The binder covers a largely hydrophobic patch on the target, a 2Fe-2S Rieske-type ferredoxin from Methanocella. Methionines and a leucine supply much of that surface, with exposed backbone along its loops. Proteins of this family carry an iron-sulfur cluster and typically pass electrons.

Target sequence: MVYTKVAKTADIQPGTIKGFVIDGKKIAVANVDGQFFSIEDSCPHQKQPLSQGMMMGNVVMCLYHGYRVDLTTGESLNTANERVKTYPAKVEGDDILIDV

Starting binder, a 69-residue minibinder: SLEEEIREARAFIARLKRAAEHRRRRLRENPDMPPEDRRETEELLRLFLREIRKTEARLRRLEEELARQ

Co-folded model of the target and the binder:
Amino acid sequence: MVYTKVAKTADIQPGTIKGFVIDGKKIAVANVDGQFFSIEDSCPHQKQPLSQGMMMGNVVMCLYHGYRVDLTTGESLNTANERVKTYPAKVEGDDILIDV
Amino acid sequence: SLEEEIREARAFIARLKRAAEHRRRRLRENPDMPPEDRRETEELLRLFLREIRKTEARLRRLEEELARQ
């Protein structure tokens, strides 16, 4: 378990999502009403970055095929039993840290 | 900054417009599309058009604010 600082809390405003590359992994970090969640930044369908999609509350939707992922669980809302990998996230002071 | 917010809003609008145009093209080029797929495509198009309107309104407010500085 190794937490890596990826951003300051102010860098990711509520209702926004940003993409990062950490240890060769594409990771999206979202601010859902002041809480931070991180998921693999790749839509399973065509590997499009979820970080460039549309946020709707705790859900992000890929713009290319409308694939929807629950940001808090990584679960697909389109396909039963499908999920995107999630990474533990925490805040220490003003730092967002992710266990990749 | 206000300039960064404007750039980000414009980029998001551009992405939404490309996504909406893709759906319009799918509907036009696939008249025999299964009904469920047609309904989903039409729903996505409506969502993208709505988000474009919202973001364009926010962009106008940002541009007006910048012009007053």

Two binder helices face the target. On helix 1 of the starting design, Phe12 packed on target Met54, Leu16 packed on target Leu63, and Arg15 both packed on target Gln52 and hydrogen-bonded to its backbone. Further along, the Arg23 side chain hydrogen-bonded to the backbone of target Leu63 and Tyr64. On helix 2, Leu44 lay against target Met61 and Gly66, Phe48 against Met61 and Leu63, and Glu51 against Met54.

No binding measurements exist for these designs: the structures and the outcomes below are all computed. Each candidate was compared with the template, meaning the best design at that point, and its edits were kept only if it was predicted to bind better.

### Candidate 1: Arg23Gln and Glu51Leu

Arg23Gln was made on helix 1, where the arginine side chain hydrogen-bonded to the backbone of target Leu63 and Tyr64. Glu51Leu was made on helix 2, where the glutamate packed on target Met54.

Per the model, binding after this pair of edits moved downward relative to the template, which stayed as it was. No reliable placement was predicted for either new side chain. Glutamine is polar but shorter than arginine and uncharged, so it may have replaced those hydrogen bonds poorly. The pair does not show which edit mattered more.

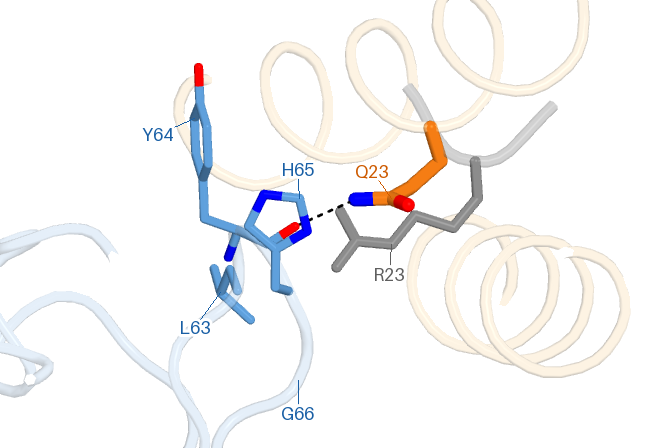
Arg23Gln beside target Leu63, Tyr64, His65 and Gly66, with the old side chain in gray, the new one in orange and the target's residues in blue. Throughout, dashed lines are the polar contacts of just the one model drawn; only those that persist from model to model count as bonds in the text.

### Candidate 2: Arg15Leu

This single edit was on helix 1. Arg15 packed on target Gln52 and hydrogen-bonded to that residue's backbone.

The Arg15Leu mutation compromised predicted affinity for the target, and the template was retained. The leucine's contacts could not be modelled with confidence. A likely reason is that leucine's hydrocarbon side chain cannot form the hydrogen bond that arginine made.

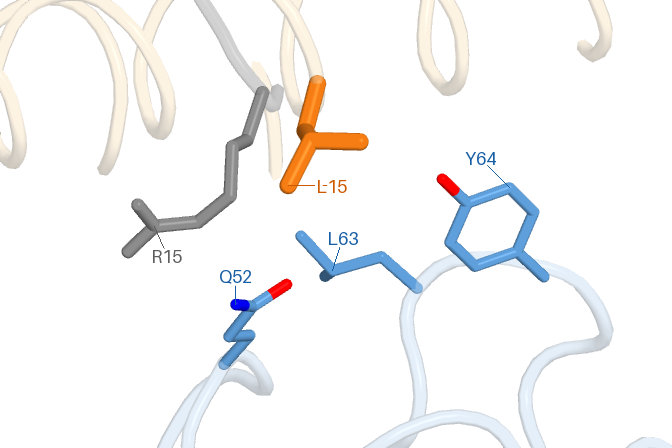
Arg15Leu near target Gln52, Leu63 and Tyr64.

### Candidate 3: Leu47Phe and Phe48Leu

These neighboring edits on helix 2 moved the aromatic ring by one position. Leu47 made only slight contact with target Met54, while Phe48 packed on target Met61 and Leu63.

Annotation for Leu47Phe with Phe48Leu: affinity-reducing by prediction, and by a large margin. The template did not change. Neither new residue had a dependable modelled position. Both remained hydrophobic, so the loss may reflect where the bulk sat rather than a change in polarity.

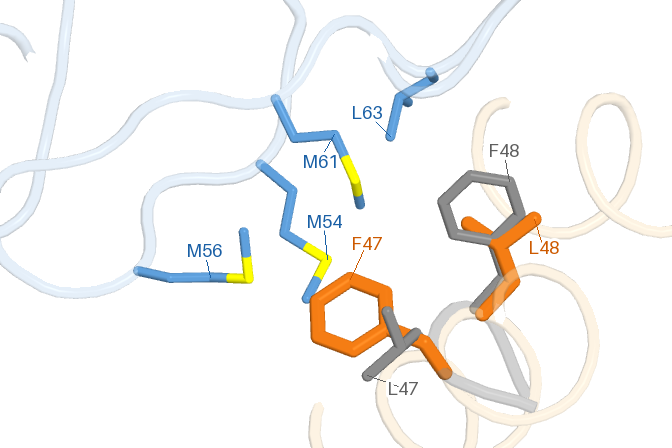
Leu47Phe and Phe48Leu, laid onto the earlier design's pose, near target Met54, Met56, Met61 and Leu63.

### Candidate 4: Phe12Met, Arg23Ile, Phe48Tyr and Glu51Met

Four contact residues changed together. On helix 1, Phe12 packed on target Met54, and Arg23 hydrogen-bonded to the backbone of Leu63 and Tyr64. On helix 2, Phe48 packed on Met61 and Leu63, and Glu51 packed on Met54.

The set was worth a look because it impaired predicted binding to the target, even though two of its edits placed methionine near a methionine. The template carried on unchanged. The model gave no trustworthy contacts for the four replacements. Isoleucine's inability to hydrogen-bond through its side chain is one plausible cost, but the effects cannot be separated.

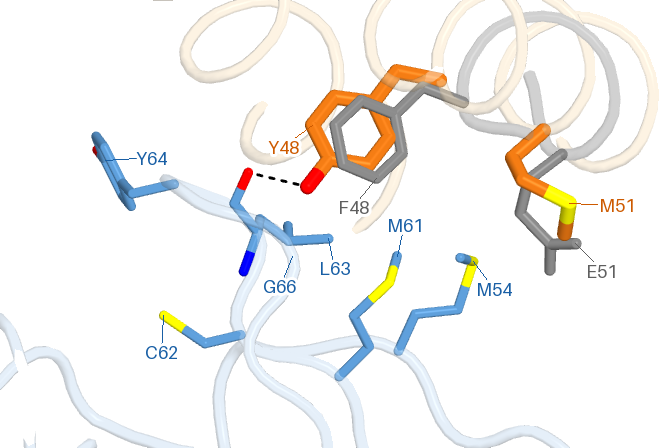
Phe48Tyr and Glu51Met near target Met54, Met61, Cys62, Leu63, Tyr64 and Gly66.

### Candidate 5: Arg15Glu and Ala19Val

Both edits were on helix 1. Arg15 packed on target Gln52 and hydrogen-bonded to its backbone, and Ala19 lightly touched target Leu63.

Once the two edits were introduced, the predicted interaction between binder and target weakened, so neither was kept. The new contacts were left unresolved. Glutamate reverses arginine's charge and is shorter, which may have disrupted the contact with Gln52. Valine's added bulk could also have contributed.

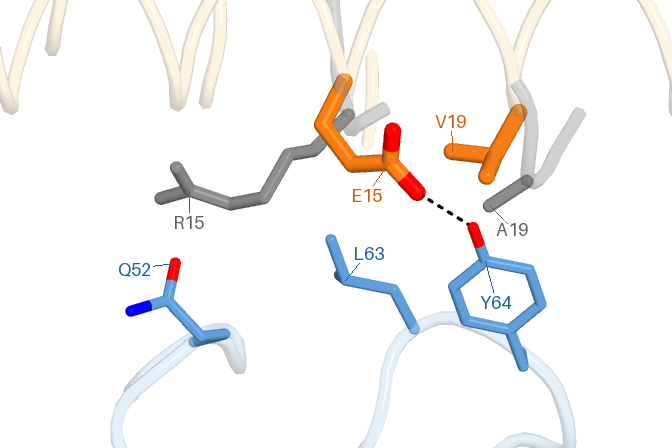
Arg15Glu and Ala19Val near target Gln52, Leu63 and Tyr64.

### Candidate 6: Leu44Phe and Phe48Val

This helix 2 pair enlarged one hydrophobic residue and trimmed another. Leu44 packed on target Met61 and Gly66, and Phe48 packed on target Met61 and Leu63.

For the binder carrying both edits, association with the target was predicted to be strongly favored over the template. It became the new template, with Phe44 and Val48 carried forward. Phe44 packed on Met61, Leu63 and Gly66, whereas Val48 only grazed Met54, Met61 and Leu63. The unedited Leu47 now packed on target Met56. The larger ring at position 44 probably filled the hydrophobic surface better while the smaller valine made room, though the two edits were not tested apart.

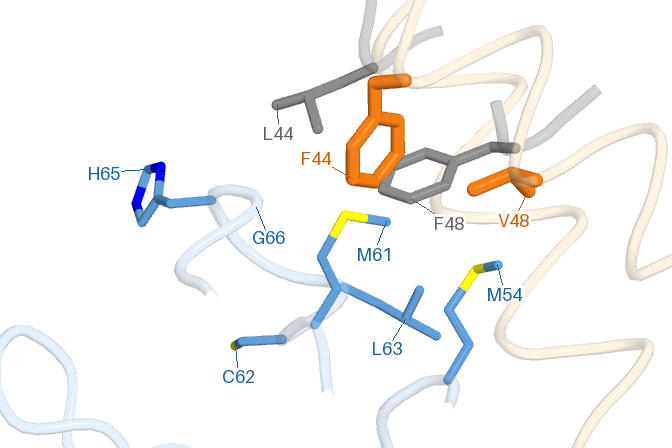
Leu44Phe and Phe48Val near target Met54, Met61, Cys62, Leu63, His65 and Gly66.

### Candidate 7: Ala19Val and Leu47Val

Ala19, on helix 1, made slight contact with target Leu63. Leu47, on helix 2, packed on target Met56.

Per the model, binding after these edits moved sharply downward relative to the template, which was left alone. No firm placement emerged for either valine. Valine is smaller than leucine, so contact with Met56 may have been lost, while at position 19 it is larger than the alanine it replaced. The pair does not divide the blame.

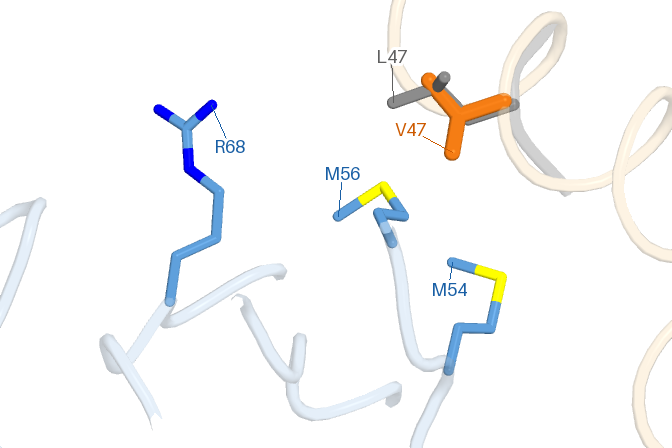
Leu47Val near target Met54, Met56 and Arg68.

### Candidate 8: Ala19Glu

Here position 19 changed alone. The template's alanine only brushed target Leu63.

The Ala19Glu mutation greatly compromised predicted affinity for the target. The alanine was kept. The glutamate's own contacts remained uncertain. A larger, charged side chain beside hydrophobic Leu63 is a plausible cause.

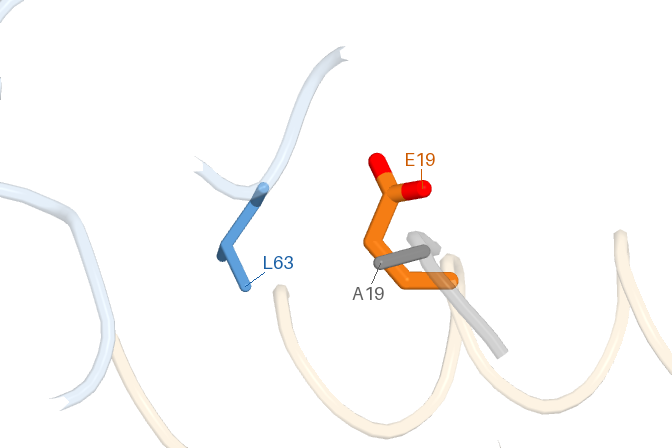
Ala19Glu beside target Leu63.

### Candidate 9: Phe12Leu and Arg23Phe

Both edits were on helix 1. Phe12 packed on target Gly53 and Met54, and the Arg23 side chain hydrogen-bonded to the backbone of Leu63 and Tyr64.

Annotation for Phe12Leu with Arg23Phe: strongly affinity-reducing, as predicted. The template stood. Leu12 kept only a light touch on Gly53. Phe23 lay loosely near Leu63, Tyr64, His65 and Gly66, without the arginine's hydrogen bonds. Elsewhere, Arg15 gained a hydrogen bond to Gln52, Leu16 packed on Met54 and Ala19 packed on Leu63, but Phe44 lost its packing on Leu63. Phenylalanine cannot replace arginine's side-chain hydrogen bonds, which probably outweighed the gains.

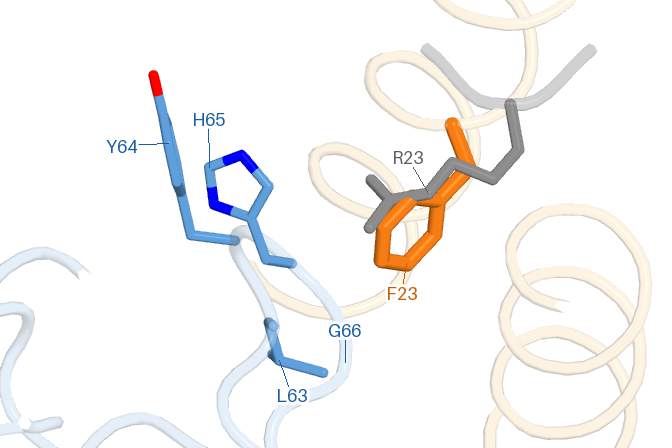
Arg23Phe near target Leu63, Tyr64, His65 and Gly66.

### Candidate 10: Glu5His

This edit was near the start of helix 1, where Glu5 had no steady contact with the target.

Glu5His was worth a look because it improved predicted binding to the target. His5 joined the template. Its side chain hydrogen-bonded to the backbone of target Ala10, and it packed on target Asp11 and Gln13. Replacing an acidic residue near Asp11 probably also removed some charge repulsion.

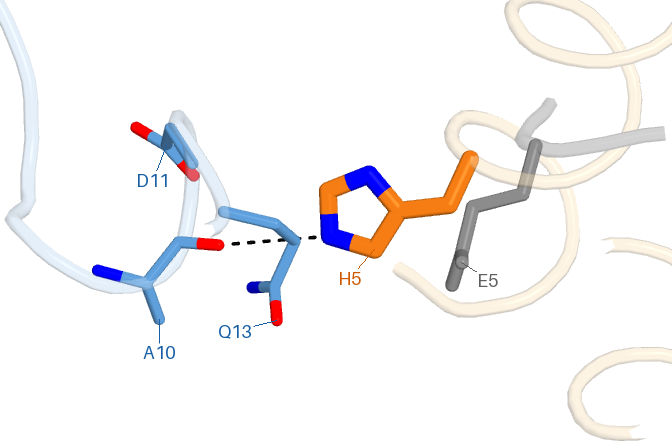
Glu5His near target Ala10, Asp11 and Gln13.

### Candidate 11: His22Tyr and Asp37Glu

His22 is on helix 1 and Asp37 on helix 2. Neither had a steady contact with the target.

Once both edits were introduced, the predicted interaction persisted essentially unaltered. They were not carried forward. Tyr22 and Glu37 also lacked steady target contacts, which fits the absence of a clear effect.

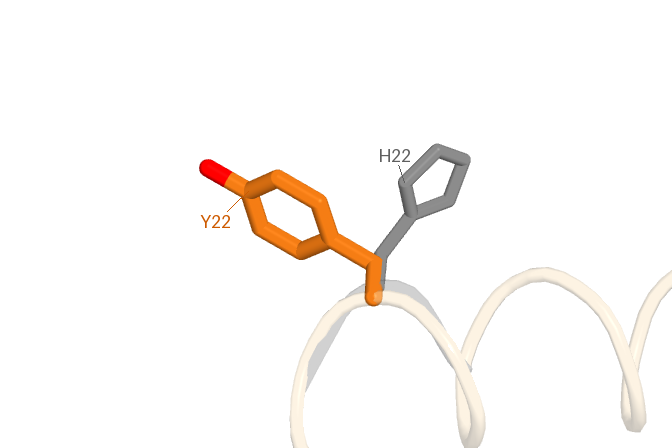
His22Tyr, with no target residue close enough to be drawn.

### Candidate 12: His5Val, Phe12Trp, Arg15Asn and Phe44Trp

Three edits were on helix 1. His5 hydrogen-bonded to the backbone of target Ala10 and packed on Asp11 and Gln13; Phe12 packed on Gly53 and Met54; Arg15 packed on Gln52 and hydrogen-bonded to its backbone. On helix 2, Phe44 packed on Met61, Leu63 and Gly66.

For the binder carrying all four, association with the target was predicted to be heavily disfavored relative to the template, which kept its original residues. The replacements had no settled modelled contacts. Valine cannot hydrogen-bond through its side chain as His5 did, but this is only one possible cost among four edits.

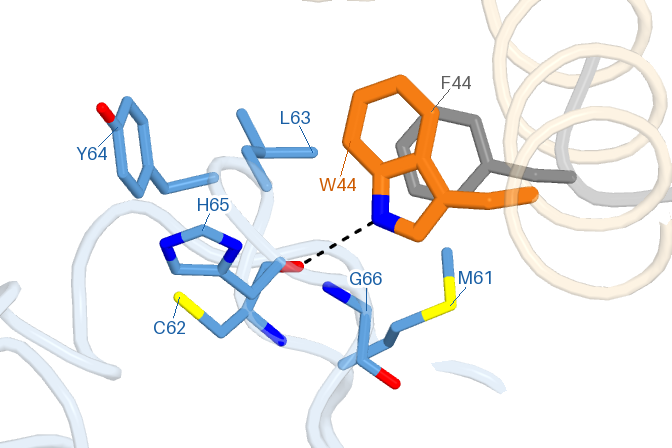
Phe44Trp near target Met61, Cys62, Leu63, Tyr64, His65 and Gly66.

### Candidate 13: Ser1Gly, Ala11Gly, Phe12Leu and Glu65Arg

Only one of these edits replaced a contact residue: Phe12, which packed on target Gly53 and Met54. Ser1, before helix 1, Ala11 on helix 1 and Glu65 on helix 2 had no steady target contacts.

Per the model, binding after the four edits moved upward relative to the template, and all four were carried forward. Leu12 made only light contact with Gln52 and Gly53, while the other new residues still had no steady contact. The listed contacts therefore do not explain the gain, and no single edit can be credited.

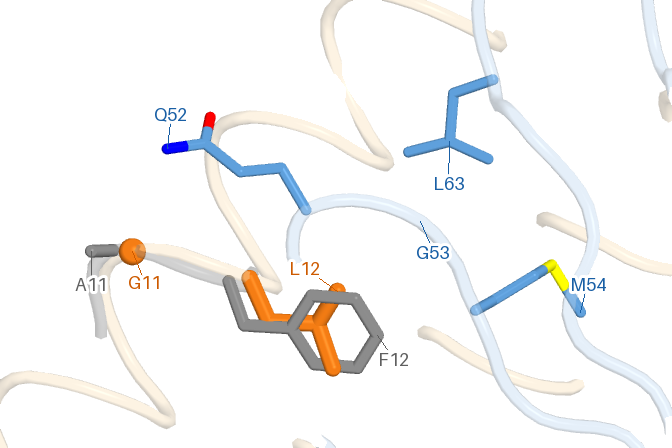
Phe12Leu and Ala11Gly near target Gln52, Gly53, Met54 and Leu63.

### Candidate 14: Leu16Ile and Phe44Tyr

Leu16, on helix 1, packed on target Met54 and Leu63. Phe44, on helix 2, packed on target Met61, Leu63 and Gly66.

The paired mutation compromised predicted affinity for the target, so the template kept Leu16 and Phe44. Ile16 packed on the same two residues as before. Tyr44 kept Met61 and Gly66 and exchanged its packing on Leu63 for a side-chain hydrogen bond to that residue's backbone. Val48 also packed on Met54. Tyrosine's polar hydroxyl may suit this hydrophobic surface less well, although the isoleucine could also have contributed.

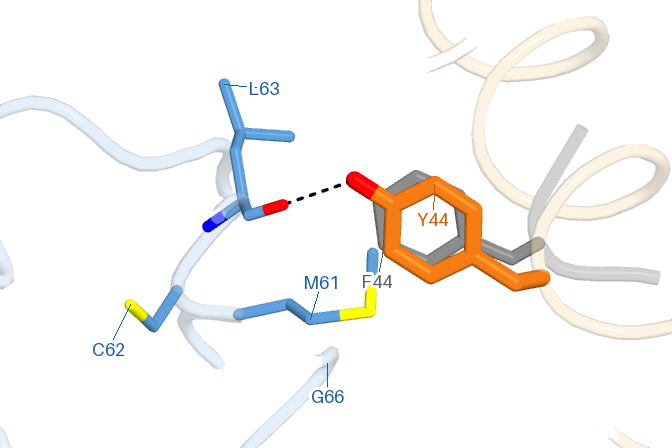
Phe44Tyr near target Met61, Cys62, Leu63 and Gly66.

### Candidate 15: Arg15Ala and Glu51Arg

Arg15, on helix 1, packed on target Gln52 and hydrogen-bonded to its backbone. Glu51, on helix 2, packed on target Met54.

Annotation for Arg15Ala with Glu51Arg: predicted to be strongly affinity-reducing. The template remained in place. Neither replacement could be positioned with confidence. Alanine is too small to reproduce arginine's packing and has no side-chain hydrogen bond to offer. The share due to Glu51Arg is unknown.

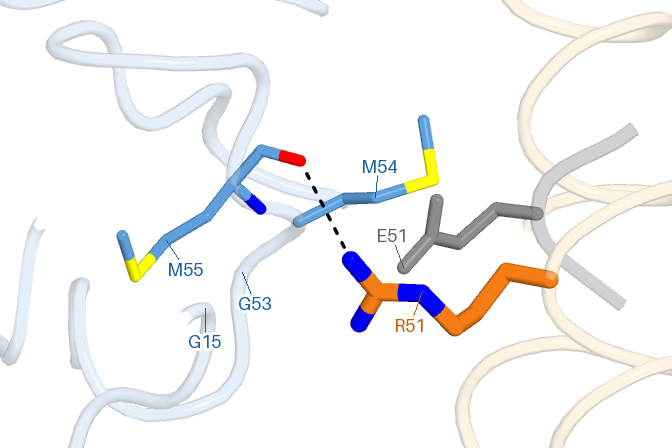
Glu51Arg near target Gly15, Gly53, Met54 and Met55.

### Candidate 16: Arg15Met

This edit changed position 15 alone, again replacing the arginine that packed on target Gln52 and hydrogen-bonded to its backbone.

Arg15Met was worth a look because it substantially impaired predicted binding to the target. The arginine stayed. No dependable contacts were modelled for Met15. Methionine is long and flexible but uncharged, so length alone probably does not replace arginine's polar interaction.

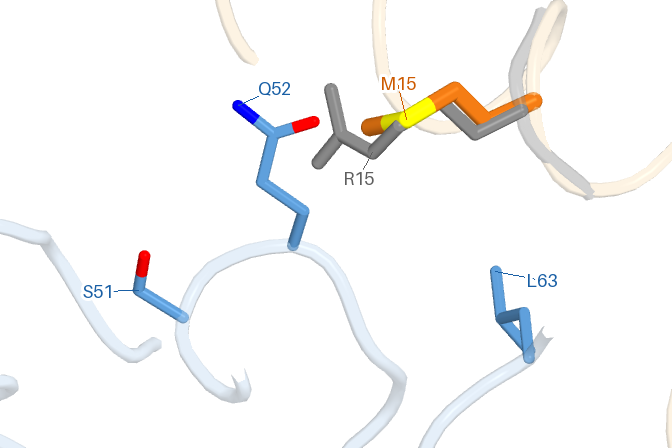
Arg15Met, laid onto the earlier design's pose, near target Ser51, Gln52 and Leu63.

### The resulting design

The best design overall was Candidate 13, predicted to bind far better than the starting binder. It combined Ser1Gly, Glu5His, Ala11Gly, Phe12Leu, Leu44Phe, Phe48Val and Glu65Arg.

Final binder sequence: GLEEHIREARGLIARLKRAAEHRRRRLRENPDMPPEDRRETEEFLRLVLREIRKTEARLRRLEERLARQ

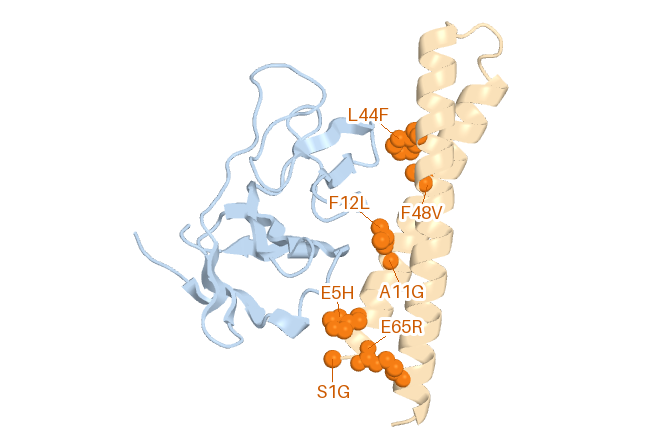
The whole final complex, with the target in pale blue, the binder in pale orange and the side chains that differ from the start as orange spheres.

### What this target wants from a binder

The predictions favor a hydrophobic center framed by specific polar contacts. On helix 2, Phe44 covers target Met61, Leu63 and Gly66, and Leu47 packs on Met56. Phenylalanine at 44 did well alongside a small valine at 48; tyrosine and tryptophan at 44 appeared only in weaker combinations. On helix 1, Leu16 packs on Met54 and Leu63.

Arginine is the clearest preference at position 15, where it engages Gln52. Leucine and methionine each lowered predicted binding on their own, and glutamate, asparagine and alanine did so in combinations. Arg23 also looks worth keeping for its hydrogen bonds to the backbone of Leu63 and Tyr64: glutamine, isoleucine and phenylalanine all appeared in weaker candidates, though never alone.

Near the start of helix 1, histidine at position 5 suits Ala10, Asp11 and Gln13. In the final model, Glu4 and Glu8 also form salt bridges with target Lys18, so acidic residues seem well placed there.

Position 19 should stay small: glutamate alone was strongly unfavorable, and valine appeared only in weaker pairs. Glu51 packs on Met54, and its replacements by leucine, methionine and arginine all came in weaker combinations, so keeping it is prudent rather than proven. Position 12 is less clear, since leucine occurred in both a weaker and a stronger candidate. Above all, the predictions advise against giving up the polar contacts of Arg15 and Arg23 for more hydrophobic surface.